Engineer: What is the target, and where is its site?

Analyst: It is a plasmid stabilization protein from Gammaproteobacteria. The site spans a strand near its N-terminus and neighbouring helices.

Engineer: The target sequence is: MSLSINILRGAEQDLNDLKKYLLREFSVGAWQNSYQLIKQGLAQISSFPESGSIPPELEHLGFSNYKQIIVGKNRIIYELNNAAIYVHIICDVRRDMPTLLNKRLFLS

The starting binder, a nanobody, is: QVQLQESGGGLVQAGGSLRLSCAASGRTSSLKIMGWFRQAPGKEREFVATIRLSSGSTYYTDSVKGRFTISRDNAKNTVYLQMNSLKPDDTAVYYCAARFYIISNTPDEDYYDYWGQGTQVTVSS

Here is the predicted structure of the unmutated complex.
């Protein structure tokens, strides 16, 4: 049975920002391809929520309920909580993660 | 794995009303949000209304607020669009759309995973 996927406001903004970026700097096709991979990743997480890895940036902090997967050039960082999935971040794999994680998981 | 079937379109005079239905079949337990888009001749497809299936929360584009009402019947896996005070500018093919995840951004059609074939609504002046 698949778990419910909840895209939180920060991750929704990440998707909107990714779309704007890819349309501006590349093409409709680039956006569509990236979004298709992201959708495939969300479906994977829904079916196999434990298949993600612990983000290295969170490992020493003991937050084992946060997981990530890589889809193309992007990370999806999600939380498994009460049999539901909460997507906190969708960002480029090269993004400065400590600053982003602090804003998304602790300050907002 | 989800099929959407619209019905209820037709020809109506300005000021009239129509009720569209969208029945979902297949793996419908995965659906979280359903809604309506429309495409007038020569124009881009545009967002009309959406409903969150779990809570009943709705969102409408500005041009239809107060005139259109989206509702749901979860037992029948169906959503409805009640269209009142119809104007010629409402003439379009109306498409039902759905997604399997919860997200608050409702206007962007790229975020909808399943689409119906569309039903024609024609409003004569």
């Amino acid at each position: 049975m698949s778990l419910s996927i909840n895209i939180l406001r920060g991750a929704e903004q990440d998707l909107n920002d990714l779309k704007k970026y890819l349309l501006r700097e590349f093409s409709v096709g680039a956006w569509q391809n990236s979004y298709q991979l992201i959708k495939q990743g969300l479906a994977q997480i829904s079916s196999f929520p434990e298949s993600g890895s612990i983000p290295p940036e969170l490992e020493h902090l003991g937050f084992s309920n946060y997981k990530q997967i890589i889809v193309g050039k992007n990370r999806i960082i999600y939380e498994l909580n009460n049999a539901a999935i909460y997507v906190h971040i969708i960002c480029d794999v090269r993004r400065d993660m400590p600053t982003l994680l602090n804003k998304r998981l602790f300050l907002s | 794995q989800v099929q959407l079937q619209e019905s209820g379109g037709g020809l109506v005079q300005a000021g009239g009303s129509l009720r569209l239905s969208c029945a979902a079949s297949g793996r419908t337990s995965s659906l979280k949000i359903m809604g309506w888009f429309r495409q007038a001749p020569g124009k881009e497809r545009e967002f009309v209304a959406t409903i969150r299936l779990s809570s009943g929360s709705t969102y409408y584009t500005d041009s239809v607020k107060g005139r259109f009402t989206i509702s749901r019947d979860n037992a029948k896996n169906t959503v409805y669009l009640q269209m009142n005070s119809l104007k010629p500018d409402d003439t379009a093919v109306y498409y039902c759309a759905a997604r399997f995840y919860i997200i608050s951004n409702t206007p962007d059609e790229d975020y909808y995973d399943y689409w119906g074939q569309g039903t024609q609504v024609t409003v004569s002046s």

Analyst: Numbering is sequential along each chain, and every mutation is in the binder, which makes contact mainly through its CDR3 loop. All structures and outcomes here are computed, not measured.

Engineer: Does valine in place of Ile102, with proline in place of Asp108, favour or disfavour binding?

Analyst: It disfavours predicted binding. Ile102 pairs its backbone with the target's Ile5 and Ile7, and Asp108 forms a salt bridge with target Lys19. Proline removes that charge and restricts the loop, but the variant has no reliable pose to show which mutation matters.

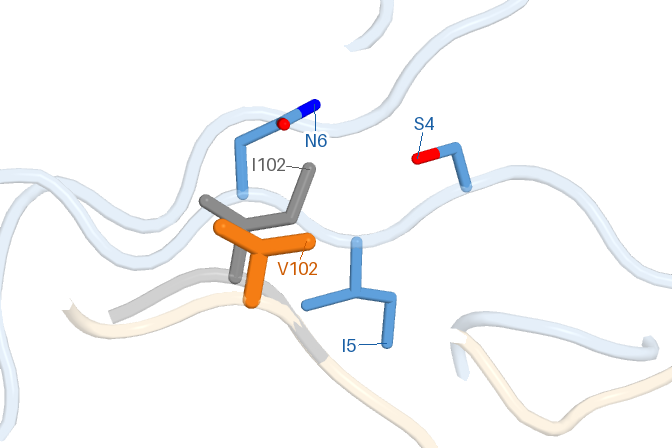
Valine in place of Ile102 near target Ser4, Ile5 and Asn6, with the old side chain gray, the new orange and the target blue. Each close-up shows one of several predicted models, with close polar atoms joined by dashes; only those that persist from model to model count as bonds in the text.

Engineer: Is binding gained or reduced with glutamate in place of Asp110 and asparagine in place of Asp113?

Analyst: Reduced, in the prediction, and the pose becomes uncertain. The aspartates form salt bridges with target Lys19 and Lys39, respectively. Glutamate keeps the charge with a longer reach, whereas asparagine gives it up.

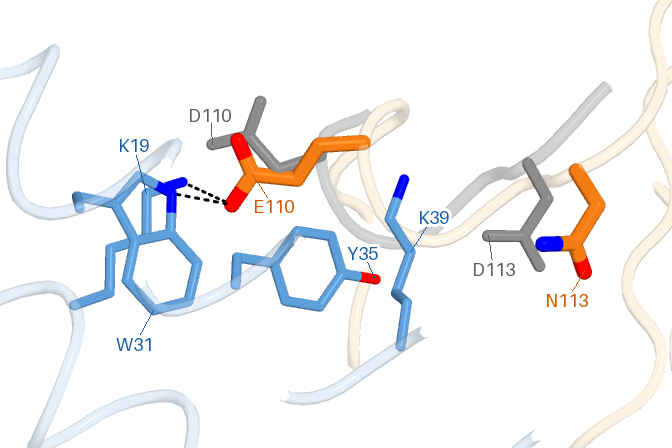
Glutamate at 110 and asparagine at 113, with target Lys19, Trp31, Tyr35 and Lys39.

Engineer: Is valine in place of Tyr111, with serine in place of Asp113, an upgrade?

Analyst: No, a predicted downgrade, with no dependable pose. Tyr111 rests against the target's Leu15, Trp31 and Tyr35 and hydrogen-bonds to its Asn16. Valine is probably too short to do the same, and serine cannot replace the charge facing Lys39.

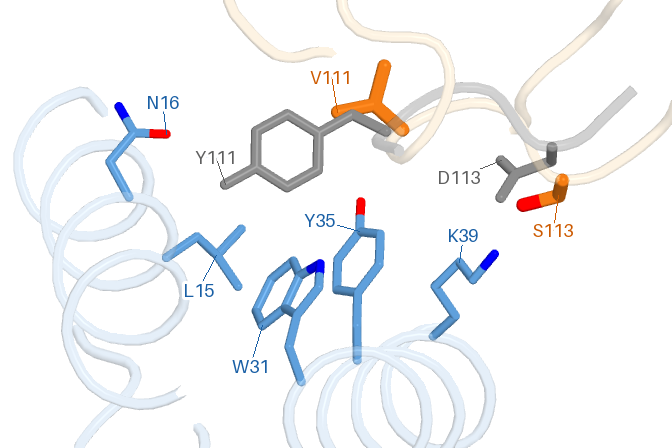
Valine at 111 and serine at 113, with target Leu15, Asn16, Trp31, Tyr35 and Lys39.

Engineer: Does the variant with leucine in place of Ile102 and valine in place of Tyr111 lose affinity?

Analyst: Yes, predicted affinity is lost, and placement is again unclear. The tyrosine ring is missing once more, while leucine lacks the branch near the backbone that suits isoleucine to strand pairing. Either could contribute.

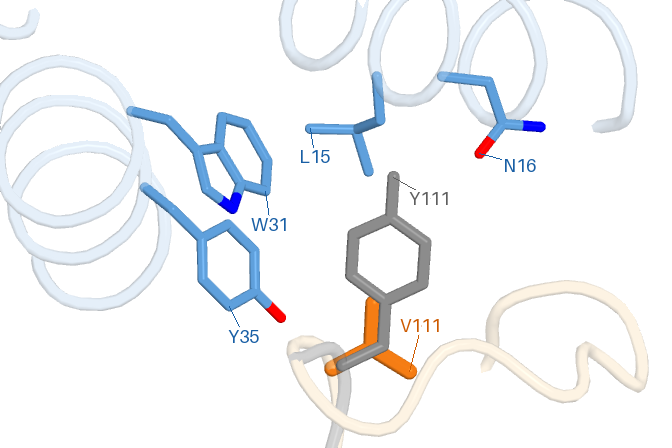
Valine at 111, overlaid on the earlier pose, with target Leu15, Asn16, Trp31 and Tyr35.

Engineer: Do glutamine in place of Lys32 and phenylalanine in place of Tyr101 compromise recognition?

Analyst: No, predicted recognition improves, and this becomes the running best. Phe101 still lies against target Ile5 and Ile7, a hydrophobic patch suited to a plain ring, but loses the Leu42 contact and the hydrogen bond to Tyr35. Gln32, in CDR1, only grazes target Ser4, where lysine packed. These thinner contacts don't explain the gain.

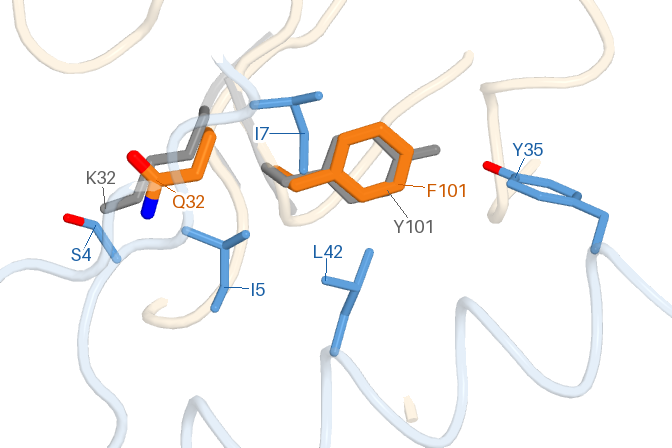
Phenylalanine at 101 and glutamine at 32, with target Ser4, Ile5, Ile7, Tyr35 and Leu42.

Engineer: How do threonine in place of Ile102 and glutamate in place of Asp110 alter the interaction?

Analyst: The predicted interaction is greatly diminished. Ile102 holds the target strand, while Asp110 bonds to target Lys19 and Trp31. Both replacements could in principle keep those bonds, and without a trustworthy pose the drop is unexplained.

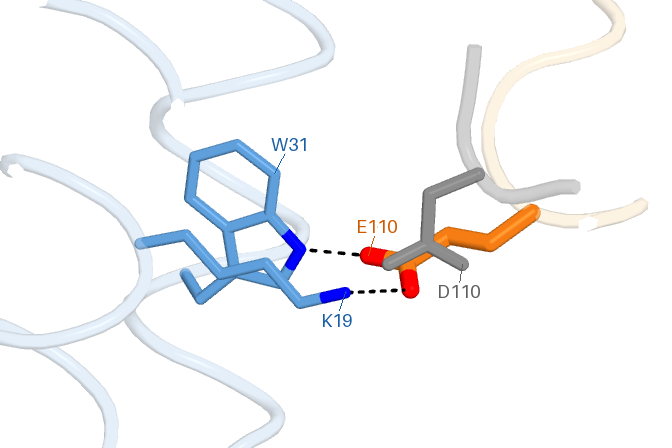
Glutamate in place of Asp110, with target Lys19 and Trp31.

Engineer: On this background, does glutamate in place of Asp110, with asparagine in place of Asp113, favour or disfavour binding?

Analyst: It does neither in the prediction, so the running best stands. Glu110 keeps the bonds to target Lys19 and Trp31 and adds a backbone hydrogen bond with Tyr35. Asn113 loses the Lys39 salt bridge, and binder Tyr111 loses contacts with Leu15 and Asn16. The same pair fared worse earlier, so background appears to matter.

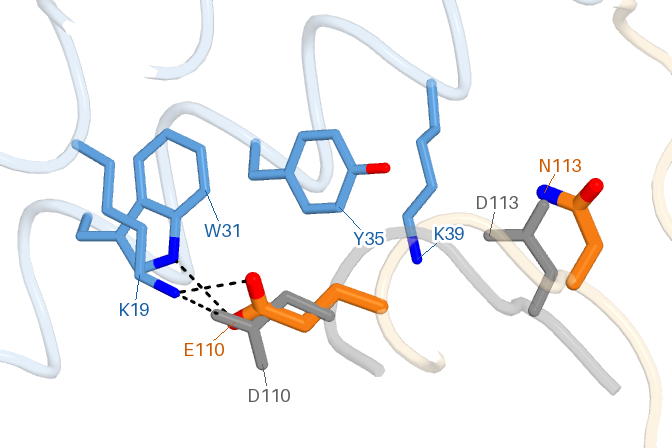
Glutamate at 110 and asparagine at 113, with target Lys19, Trp31, Tyr35 and Lys39.

Engineer: Is binding gained or reduced with methionine in place of Arg99 and threonine in place of Ile102?

Analyst: Gained, by prediction, and both are carried forward. Thr102 keeps the backbone pairing with target Ile5 and Ile7 and hydrogen-bonds to Asn6, a polar neighbour that isoleucine merely leaned on. Neither residue at 99 makes lasting target contact. Since threonine also appeared in a much poorer variant, it cannot take the credit alone.

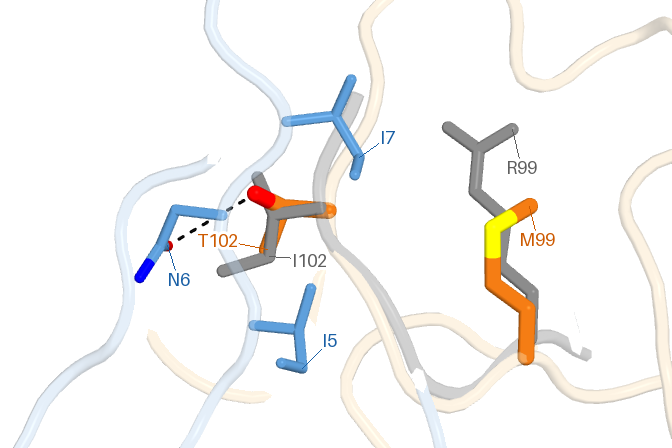
Threonine at 102 and methionine at 99, with target Ile5, Asn6 and Ile7.

Engineer: Is alanine in place of Thr102, with phenylalanine in place of Ile103, an upgrade?

Analyst: No, a computed downgrade. Phe103 adds target Leu15 to isoleucine's contacts with Ile7 and Glu12, but Ala102 loses both the strand pairing and the Asn6 bond. Binder Phe100 also leaves Leu42, and Phe101 leaves Ile7 and meets Lys39, suggesting that the loop shifts.

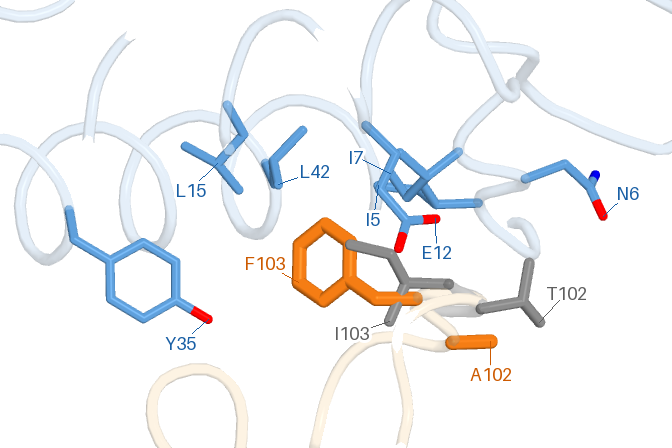
Phenylalanine at 103 and alanine at 102, with target Ile5, Asn6, Ile7, Glu12 and Leu15.

Engineer: Does the variant with arginine in place of Pro107 and glutamate in place of Asp110 lose affinity?

Analyst: No, it gains a great deal of predicted affinity and becomes the running best. Asp110 here has only its salt bridge to target Lys19. The longer glutamate keeps that, hydrogen-bonds to Trp31 and packs against Trp31 and Tyr35, though binder Ser104 and Tyr111 give up hydrogen bonds. Position 107 has no persistent target contact either way, but removing proline may let the loop settle. Glutamate brought no gain in earlier pairings, so the credit belongs to the combination.

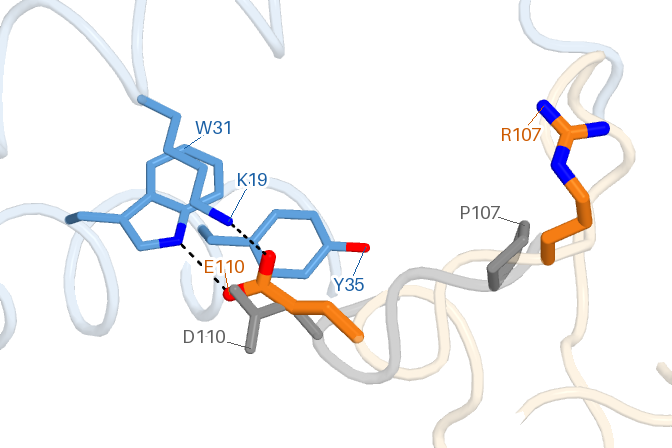
Glutamate at 110 and arginine at 107, with target Lys19, Trp31 and Tyr35.

Engineer: Do tryptophan in place of Arg27 and leucine in place of Phe101 compromise recognition?

Analyst: Yes, predicted recognition is severely compromised, and no convincing pose emerges. Arg27, in CDR1, hydrogen-bonds to target Ser2, and Phe101 covers Ile5 and Ile7. Bulky tryptophan may not fit the former role, and leucine offers less surface for the latter.

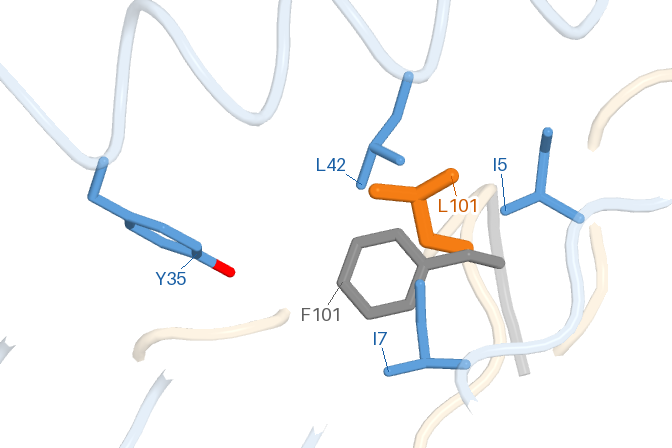
Leucine at 101, overlaid on the earlier pose, with target Ile5, Ile7, Tyr35 and Leu42.

Engineer: How do threonine in place of Ile103 and threonine in place of Asp113 alter the interaction?

Analyst: It is sharply diminished in the model, and the pose is unresolved. Ile103 sits against target Ile7 and Glu12, and Asp113 pairs with Lys39. Giving up hydrophobic bulk and a complementary charge together plausibly costs too much.

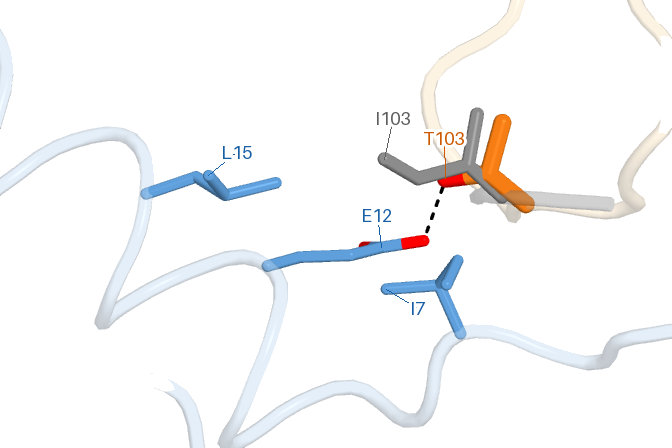
Threonine in place of Ile103, with target Ile7, Glu12 and Leu15.

Engineer: Does tyrosine in place of Phe101, with glycine in place of Ile103, favour or disfavour binding?

Analyst: It strongly disfavours predicted binding, leaving no credible pose. Both original residues press on target Ile7. Tyrosine is accommodated in the starting design, so suspicion falls more on glycine, which removes a side chain and loosens the backbone.

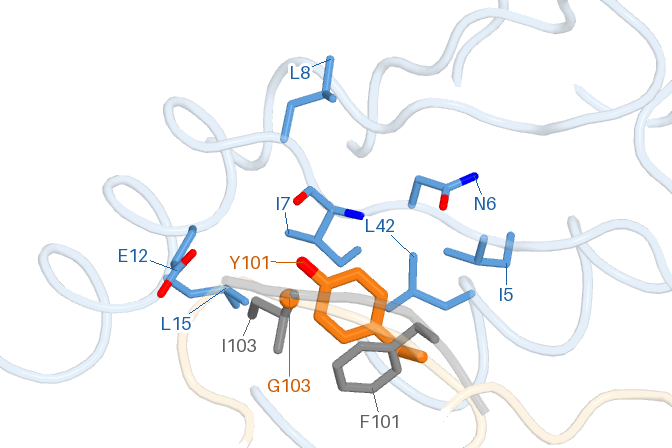
Tyrosine at 101 and glycine at 103, overlaid on the earlier pose, with target Ile5, Ile7, Glu12 and Leu15.

Engineer: Is binding gained or reduced with tryptophan in place of Phe100 and leucine in place of Asn105?

Analyst: Predicted binding is reduced. Trp100 meets the same target residues as phenylalanine, Leu42 and Ala43, so its extra bulk finds no new partner. Leu105 rests against target Glu12 but loses the backbone hydrogen bond there. Binder Ser104 gains a bond to Glu12, while Gln32 leaves Ser4 and Glu110 leaves Tyr35.

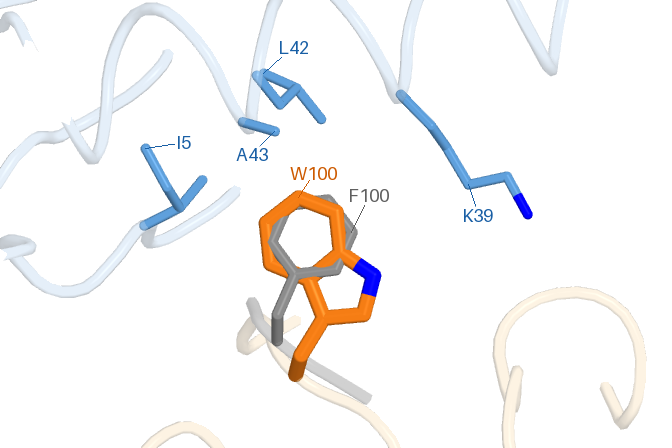
Tryptophan in place of Phe100, with target Ile5, Lys39, Leu42 and Ala43.

Engineer: Is leucine in place of Asn105, with lysine in place of Tyr111, an upgrade?

Analyst: No, a large predicted downgrade. Leu105 again lacks the Glu12 bond and now makes no stable contact. Lys111 touches target Tyr35 as tyrosine does, but brings positive charge to a lysine-bearing surface, which may be unfavourable. Binder Thr102 also loses its bond to Asn6.

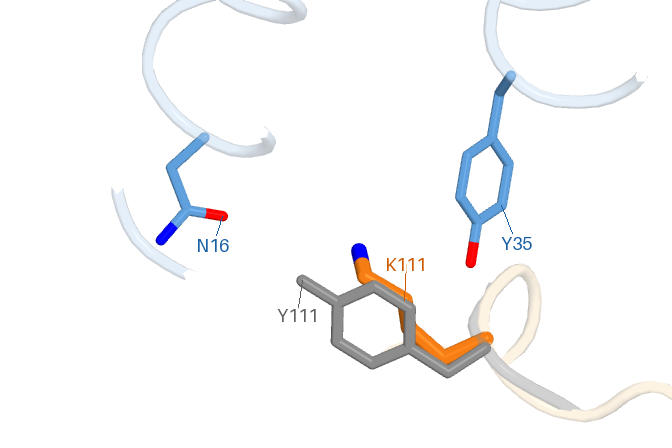
Lysine in place of Tyr111, with target Asn16 and Tyr35.

Engineer: Does the variant with leucine in place of Phe100 and methionine in place of Glu110 lose affinity?

Analyst: Yes, much of the predicted affinity is lost. Leu100 no longer holds target Leu42 and Ala43. Met110 still packs against Trp31 and Tyr35, but forfeits the Lys19 salt bridge and the Trp31 hydrogen bond. Hydrogen bonds gained elsewhere apparently fail to compensate.

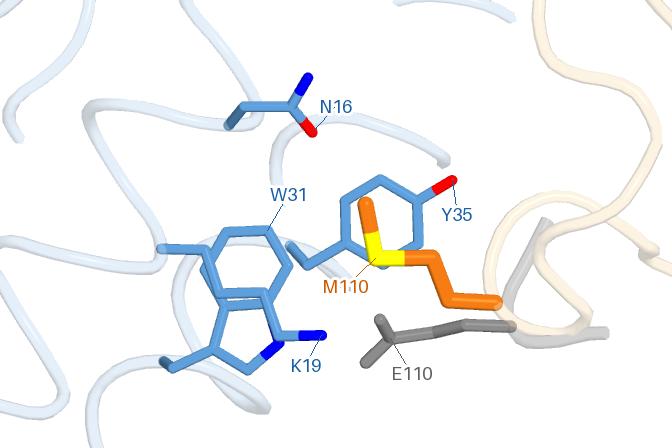
Methionine in place of Glu110, with target Asn16, Lys19, Trp31 and Tyr35.

Engineer: Do valine in place of Ile103 and phenylalanine in place of Ser104 compromise recognition?

Analyst: Yes, modelled recognition suffers. The shorter Val103 keeps target Ile7 but loses Glu12. Phe104 lies against target Leu8 and Arg9 and retains the backbone bond to Glu12, but has no hydroxyl to hydrogen-bond with Arg9 as serine does. The added packing seems a poor exchange.

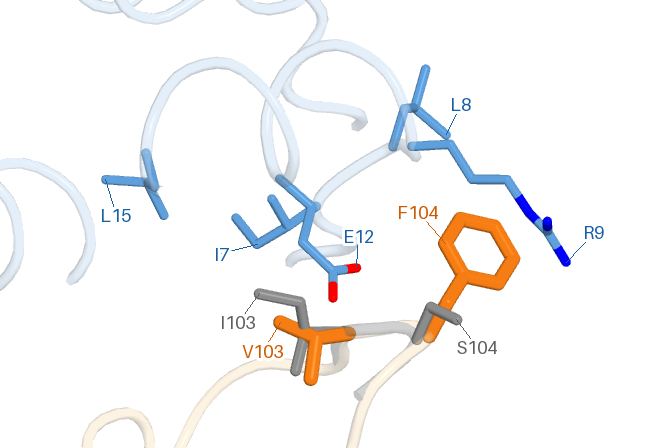
Phenylalanine at 104 and valine at 103, with target Ile7, Leu8, Arg9 and Glu12.

Engineer: Which design is best overall?

Analyst: The one carrying Gln32, Met99, Phe101, Thr102, Arg107 and Glu110. Its predicted binding is far better than the start's, and its interface is modelled with confidence. Its sequence is: QVQLQESGGGLVQAGGSLRLSCAASGRTSSLQIMGWFRQAPGKEREFVATIRLSSGSTYYTDSVKGRFTISRDNAKNTVYLQMNSLKPDDTAVYYCAAMFFTISNTRDEEYYDYWGQGTQVTVSS

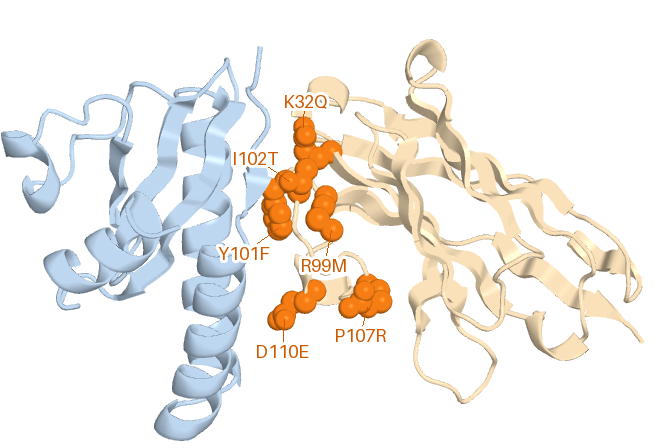
The final complex, with the target pale blue, the binder pale orange and the mutated side chains as orange spheres.

Engineer: What does this target want from a binder?

Analyst: The predictions favour a CDR3 that pairs with the target strand at Ile5 and Ile7, with threonine at 102 also bonding to Asn6. Around it they favour hydrophobic side chains: phenylalanine at 100 against Leu42 and Ala43, and phenylalanine at 101 and isoleucine at 103 over the strand. Small polar residues at 104 and 105 suit the target's Arg9 and Glu12. Glutamate at 110, in the company of Arg107, and aspartate at 113 meet Lys19 and Lys39, with Tyr111 against Tyr35.

They generally disfavour shrinking the hydrophobic residues, removing the acidic charges, replacing Tyr111, or putting greasy side chains at 104 and 105. Because mutations come in pairs, and some fare differently in different company, these preferences are best rechecked in each new background.